The target is Moesin/ezrin/radixin homolog 1.

Target sequence: MPKAVNVRVTTIDAELEFAIQPNTTGKQLFDQVVKTIGLREIWFFGLQYTDTKSFSTWLKLNKKVMVQDVKKESPLQFKFRAKFYPEDVAEELIQDITLRLFYLQVLSVDTHDGWTIGKYLNFNCQQQ

Starting antibody Fv, with heavy (HC) and light (LC) chains each numbered sequentially: VH: QVQLQQWGAGLLKPSETLSLTCAVYGGSSGFILESWIRQPPGKGLEWIGEILSGGSINYNPSLKSRVTMSVDTSKNQFSLKVSSVTAADTAVYFCARLDLGKLGEPVWGKGTTVTVSS VL: QSVLTQPPSASGTPGQRVSISCSGSSSNIGDLTVWWYQQLPGTAPKLLIFGNDYRPSGVPDRFSGSKSGTSASLAISGLRSEDEADYYCAATDLRIGLMVFGTGTKVTVL

Co-folded model of the target and the binder:
Amino acid sequence: MPKAVNVRVTTIDAELEFAIQPNTTGKQLFDQVVKTIGLREIWFFGLQYTDTKSFSTWLKLNKKVMVQDVKKESPLQFKFRAKFYPEDVAEELIQDITLRLFYLQVLSVDTHDGWTIGKYLNFNCQQQ
Amino acid sequence: QVQLQQWGAGLLKPSETLSLTCAVYGGSSGFILESWIRQPPGKGLEWIGEILSGGSINYNPSLKSRVTMSVDTSKNQFSLKVSSVTAADTAVYFCARLDLGKLGEPVWGKGTTVTVSS
Amino acid sequence: QSVLTQPPSASGTPGQRVSISCSGSSSNIGDLTVWWYQQLPGTAPKLLIFGNDYRPSGVPDRFSGSKSGTSASLAISGLRSEDEADYYCAATDLRIGLMVFGTGTKVTVL
Repeated sequence: MPKAVNVRVTTIDAELEFAIQPNTTGKQLFDQVVKTIGLREIWFFGLQYTDTKSFSTWLKLNKKVMVQDVKKESPLQFKFRAKFYPEDVAEELIQDITLRLFYLQVLSVDTHDGWTIGKYLNFNCQQQ
Repeated sequence: QVQLQQWGAGLLKPSETLSLTCAVYGGSSGFILESWIRQPPGKGLEWIGEILSGGSINYNPSLKSRVTMSVDTSKNQFSLKVSSVTAADTAVYFCARLDLGKLGEPVWGKGTTVTVSS
Repeated sequence: QSVLTQPPSASGTPGQRVSISCSGSSSNIGDLTVWWYQQLPGTAPKLLIFGNDYRPSGVPDRFSGSKSGTSASLAISGLRSEDEADYYCAATDLRIGLMVFGTGTKVTVL
């Protein structure tokens, strides 16, 4: 019997729990997350993990989850986050869930990090 | 430059419904948060609710049973209704608009004074 | 009950530095950024700080913000008589689902 691996994926406002197989790819995990929350506008998002050196790293979707340097814990921890924002939100985004995830992420980290996640927002912010 | 103009009846009797409207001038479509905030005389600011582009609305839980917010996109207006008012609803009411792509540039209306008399 | 707590007042003389604290929780300041508003008497609030420590264009650099854990602070250096106002922190609270204001601080210039 292959052992399932417990995974916790957090969006800004929700926790999701999954069981994955040792050979599950990043894409398969990502697809489970977006299907679970009903997100169809997926192009801007990814999964972050903390590596064994305590750095935040984006999960590579084309590789198995278990071969990536994810901090060993039970359950494994991932954050579902936007990597960048669309240039024209009114033209590109339709779903309420997508808009809410961008809204909460804009409000969740230092604006420098939120403003520099993607080229779409193109903000100039000055540290004080 | 975005500007907000707000209006509505400023004097109400207990049990009536407060109705306020905020018109947006110079704003473009986008990733927009539109809000109503109130301030009782001599007291602090209180968020009543907010509308995110695409129609998601969140209300202050203490007011949720009596509050309705709505948007009229054809008129570039958003509105507030508070039912069953009491003296505790006496306050200055502000509308506010934020383009979430321009967090440093929120716009506020000038406020509407609402008095609930006995 | 207020979710974000501020001292009710603070004071200083012209040229001094005044700091205003804002105490929250993990469901607001802990996970989400802090905004600071200035409200002059009889006017709508004006944004001073967003994203914990960024100043909008047109806000003097003597206003600065910081955040540590579940608390935040606004500092006013080189205090001027025009800084006499009410100051509010704000942050979104994930349990409430809405932005909330702090209790407010009245700053007096002596």

Every structure and binding outcome described here is computed rather than measured.

## Variant 1

The first variant is HC L52E/LC D31G. HC Leu52 rests against target Leu99 and Tyr103, while LC Asp31 only grazes target Ser108. The result is a much poorer predicted binder, so the start remains the parent sequence. No reliable binding mode emerges. Burying a carboxylate against hydrophobic side chains is a plausible cause, although neither swap is tested alone.

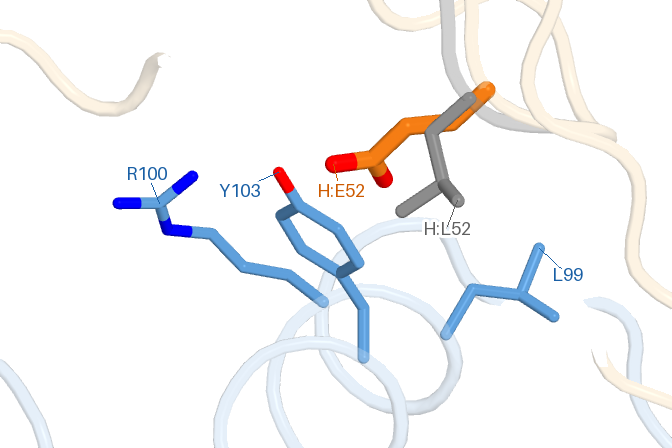
HC L52E laid onto the parent pose near target Leu99, Arg100 and Tyr103, with the old side chain gray, the new orange and target residues blue. Each close-up shows one of several predicted models, with close polar atoms joined by dashes; the text goes by what most predictions agree on, which may be fewer bonds.

## Variant 2

HC L103Y/LC Y54S replaces a leucine touching target Val106 and a tyrosine touching target Thr111. The predicted effect is neutral, and neither swap is kept. HC Tyr103 contacts both target residues, LC Ser54 hydrogen-bonds to the backbone of target Thr111 and His112, and LC Thr92 meets target Leu107. These gains may simply offset the lost LC ring.

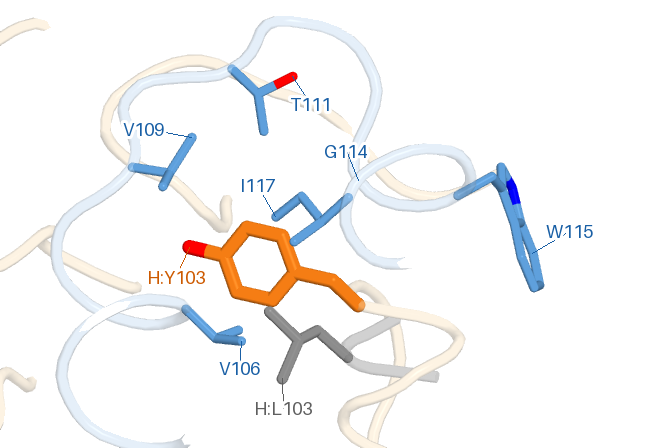
HC L103Y with target Val106, Thr111, Trp115 and Ile117.

## Variant 3

LC T33Y alters a threonine that lies against target Ser108 and Val109 and hydrogen-bonds to the target Leu107 backbone through both its main chain and its hydroxyl. The calculation disfavors the swap, which is dropped. Its placement is uncertain, but tyrosine may be too large for such a close backbone pairing.

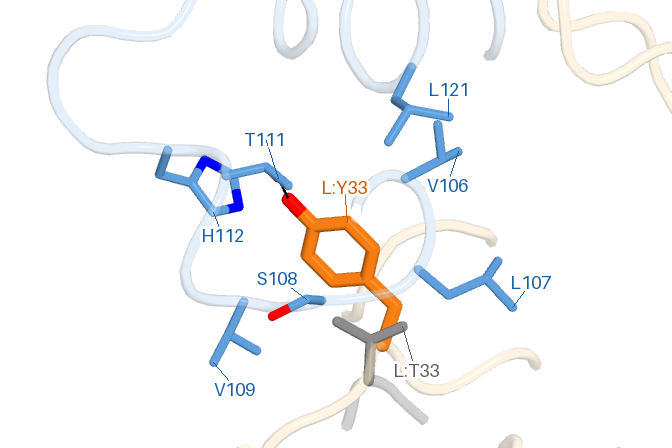
LC T33Y with target Leu107, Ser108 and Val109.

## Variant 4

HC L33P changes a CDR-H1 leucine that contacts target Tyr103. The predicted effect is strongly negative, and leucine stays. No dependable pose results; proline probably sacrifices that packing and may distort the loop backbone.

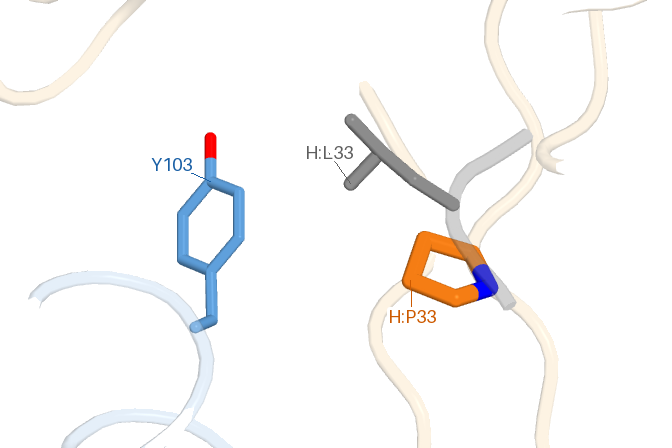
HC L33P laid onto the parent pose beside target Tyr103.

## Variant 5

LC L32F/T33I changes neighboring CDR-L1 residues: Leu32 leans on target Leu107 and Ser108, and Thr33 hydrogen-bonds to target Leu107. This variant is a better predicted binder and becomes the parent sequence.

LC Phe32 retains the leucine's contacts and extends to target Ile12 and Leu104. LC Ile33 lacks the hydroxyl but keeps the main-chain bond to target Leu107 and packs against it. Elsewhere, LC Asp31 forms a backbone hydrogen bond with target Val109, HC Leu100 reaches target Val106, and LC Tyr54 leaves target Thr111. Fuller coverage of a hydrophobic patch likely helps, though the credit belongs to the pair.

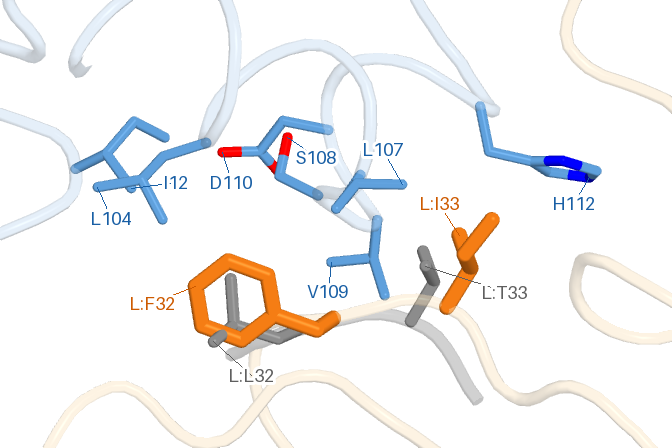
LC L32F/T33I with target Ile12, Leu104, Leu107 and Ser108.

## Variant 6

LC F32V/I33Y replaces the ring spanning that patch and the isoleucine paired with target Leu107. The combination is computed to be highly unfavorable and is discarded. It cannot be placed with confidence. Valine may leave a gap while tyrosine crowds the adjacent backbone.

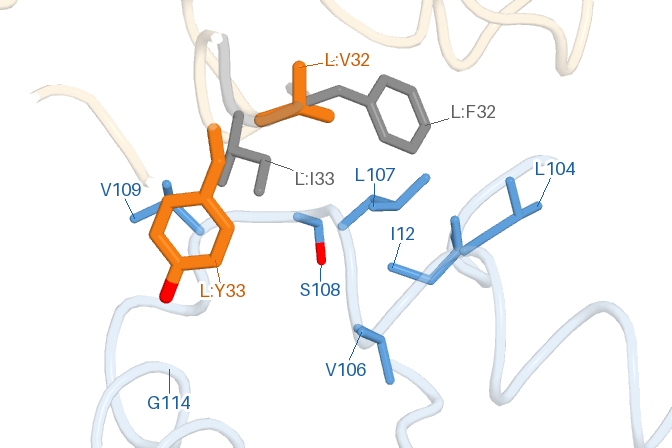
LC F32V/I33Y with target Ile12, Leu104, Val106 and Leu107.

## Variant 7

LC F32V alone shortens the side chain touching target Ile12, Leu104, Leu107 and Ser108. It is strongly disfavored by the calculation, so phenylalanine stays. Although no trustworthy pose is available, this swap by itself suffices for a large predicted loss. Valine is hydrophobic but probably too short to span the patch.

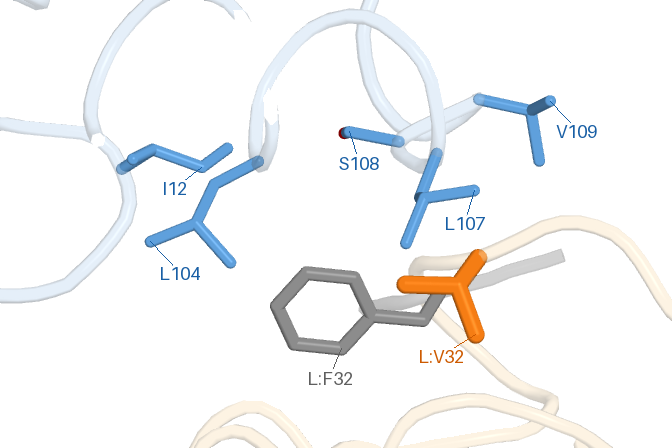
LC F32V with target Ile12, Leu104 and Leu107.

## Variant 8

HC G101M/K102L lies in CDR-H3, where Gly101 brushes target Tyr120 and Asn124, and the Lys102 backbone hydrogen-bonds to that asparagine. Predicted binding is essentially unchanged, and the parent sequence stands. The backbone bond now comes from HC Met101, with HC Leu102 resting against target Asn124. The added hydrophobic groups seem to gain little beside this polar residue.

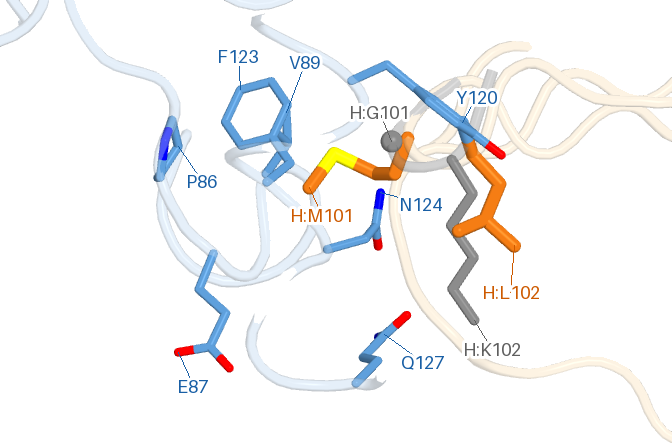
HC G101M/K102L with target Tyr120, Phe123 and Asn124.

## Variant 9

LC F32H exchanges the ring that covers target Ile12, Leu104, Leu107 and Ser108 for an imidazole. This variant is a far poorer predicted binder and is set aside. Its contacts cannot be assigned reliably. Histidine is smaller and more polar, suggesting that the patch needs nonpolar bulk more than a ring as such.

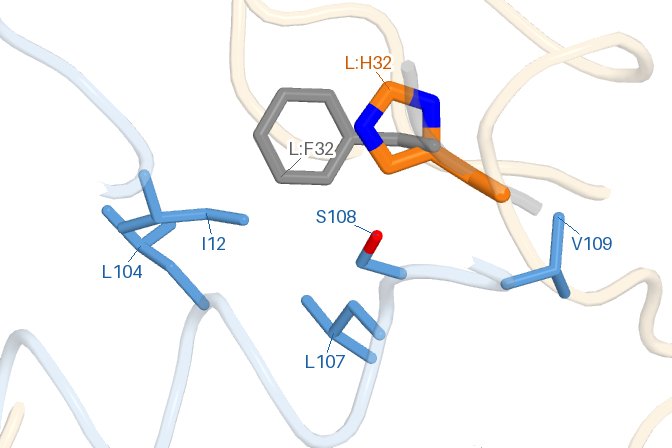
LC F32H with target Ile12, Leu104 and Leu107.

## Variant 10

HC G55R adds a side chain at a CDR-H2 position with no consistent target contact. The predicted effect is positive, and the swap enters the parent sequence.

The arginine forms a salt bridge with target Asp96, hydrogen-bonds to the backbone of target Ala90, Leu93 and Ile94, and lies along target Leu99. HC Phe31 also picks up target Leu99, while HC Leu100 loses target Val106. Arginine probably suits this site because its long stem delivers a positive, hydrogen-bond-donating tip to an acid and nearby backbone carbonyls.

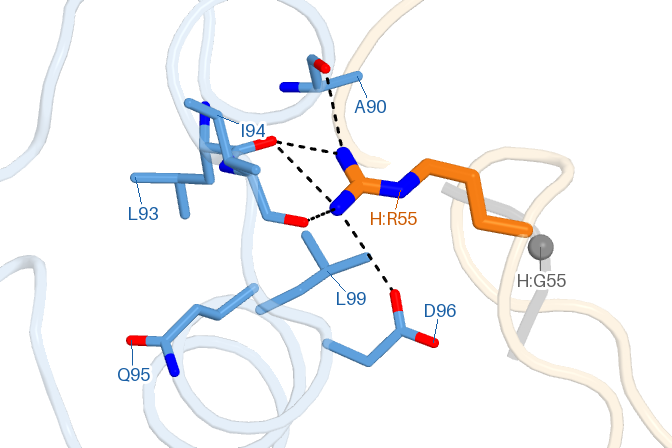
HC G55R with target Ala90, Leu93, Ile94, Asp96 and Leu99.

## Variant 11

HC L52V/R55N changes both that arginine, bridged to target Asp96, and the leucine against target Leu99 and Tyr103. The pair is computed to be unfavorable and is not retained. HC Val52 keeps the leucine's partners, but HC Asn55 touches only target Leu99. HC Leu100 shifts from target Tyr103 to Val106. Loss of the arginine's polar network is the likeliest explanation, although valine may contribute.

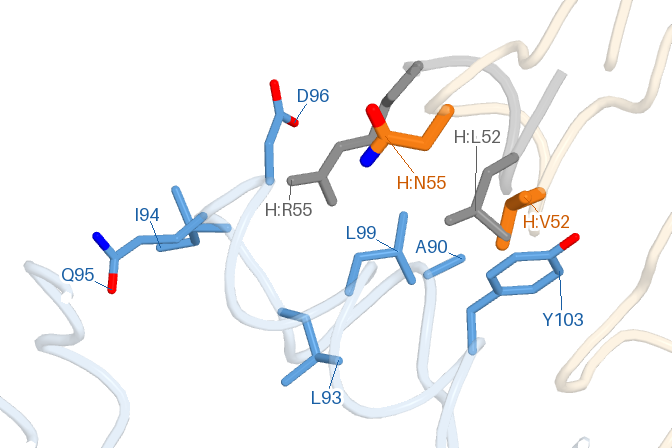
HC L52V/R55N with target Asp96, Leu99 and Tyr103.

## Variant 12

LC D31R/Y54K replaces an aspartate whose backbone pairs with target Val109 and a tyrosine that skims target Trp115. The calculation favors this variant, and both swaps are carried forward. LC Arg31 keeps the backbone bond, LC Lys54 only grazes target Trp115 and Ile117, and LC Leu94 loses target Leu104. These contacts do not explain the gain, and neither swap can be singled out.

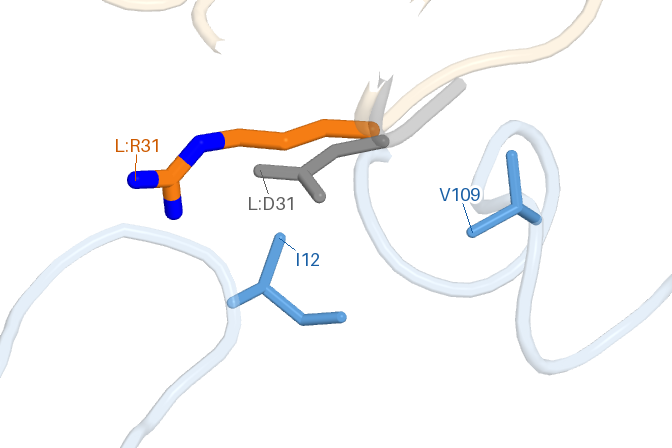
LC D31R with target Ile12 and Val109.

## Variant 13

HC F31W/D99S alters a phenylalanine nestled among target Val89, Leu99, Phe102, Tyr103 and Phe123, plus an aspartate with no stable target contact. The predicted effect is negative, leaving the parent sequence in place. HC Trp31 gains target Val106 but loses Leu99 and Phe123, HC Ser99 finds no steady partner, and LC Ile33 loses target His112. The larger ring may fit less well, or removing the aspartate may affect CDR-H3 indirectly.

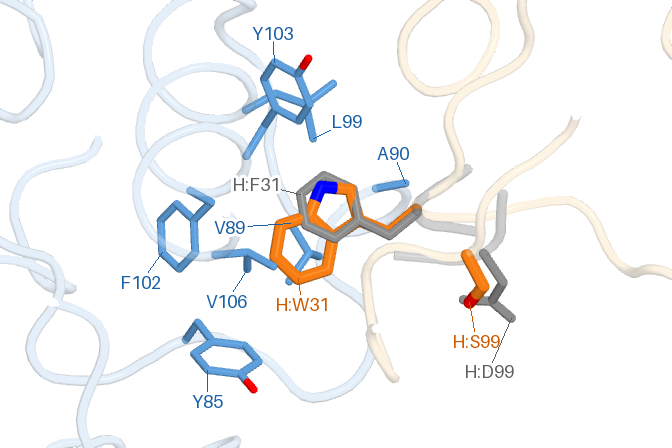
HC F31W/D99S with target Val89, Leu99, Phe102, Tyr103 and Val106.

## Variant 14

LC K54R changes a lysine in marginal contact with target Trp115 and Ile117. The swap is computed to be neutral and is not adopted. Arginine merely brushes target His112, consistent with a peripheral position that accepts either basic residue.

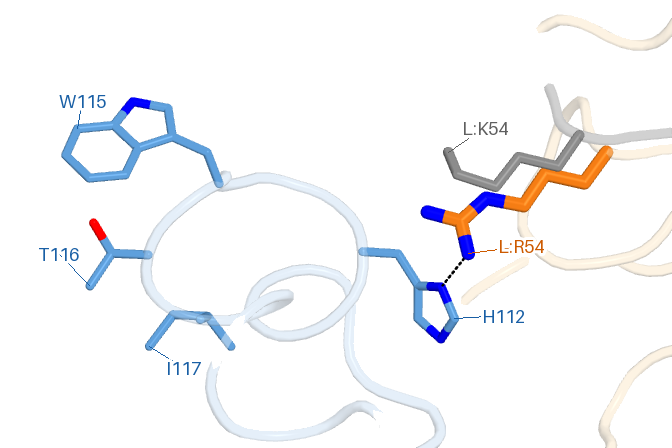
LC K54R with target His112, Trp115 and Ile117.

## Variant 15

LC G30D replaces a glycine lightly touching target Val109. The variant is a comparable predicted binder, and the parent sequence is retained. Aspartate makes the same faint contact, so its side chain probably faces solvent.

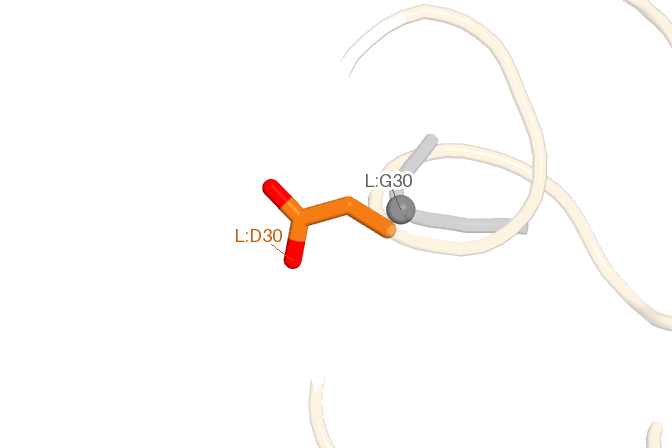
LC G30D, with no target residue near enough to draw.

## Overall result

Variant 12 is the best design, differing from the start by HC G55R and LC D31R/L32F/T33I/Y54K. It is a far better predicted binder than the start, with an interface modelled at moderate confidence.

Final sequence: VH: QVQLQQWGAGLLKPSETLSLTCAVYGGSSGFILESWIRQPPGKGLEWIGEILSGRSINYNPSLKSRVTMSVDTSKNQFSLKVSSVTAADTAVYFCARLDLGKLGEPVWGKGTTVTVSS VL: QSVLTQPPSASGTPGQRVSISCSGSSSNIGRFIVWWYQQLPGTAPKLLIFGNDKRPSGVPDRFSGSKSGTSASLAISGLRSEDEADYYCAATDLRIGLMVFGTGTKVTVL

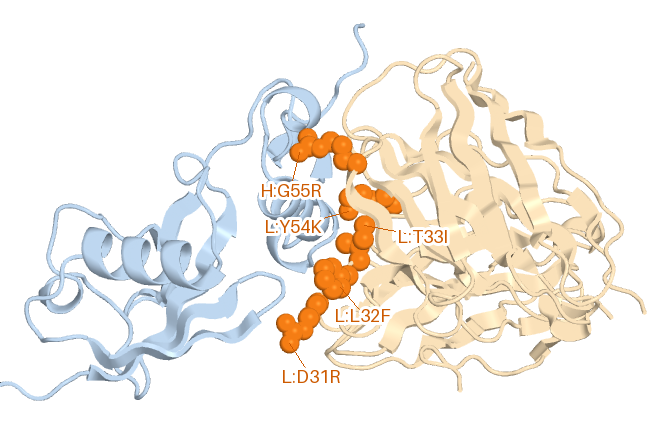
The final complex, with the target pale blue, the binder pale orange and side chains that differ from the start as orange spheres.

## What the predictions favor

The predictions favor hydrophobic coverage of the target's helical surface from Leu99 to Leu107. HC Phe31, Leu33, Leu52 and Leu100 surround target Tyr103, which also hydrogen-bonds to HC Glu50, while HC Leu103 covers target Val106 and Leu107. LC position 32 is best served by a large nonpolar side chain such as phenylalanine, beside a compact, branched residue at LC 33. Polar anchors flank this core: LC 31 and 33 pair with the backbone of target Val109 and Leu107, and arginine at HC 55 engages target Asp96 and the nearby backbone.

The calculations argue against valine or histidine at LC 32, tyrosine at LC 33 and proline at HC 33. Glutamate at HC 52, asparagine at HC 55 and tryptophan at HC 31 are also suspect, though tested only in pairs. The single swaps at peripheral LC 30 and 54 make little predicted difference.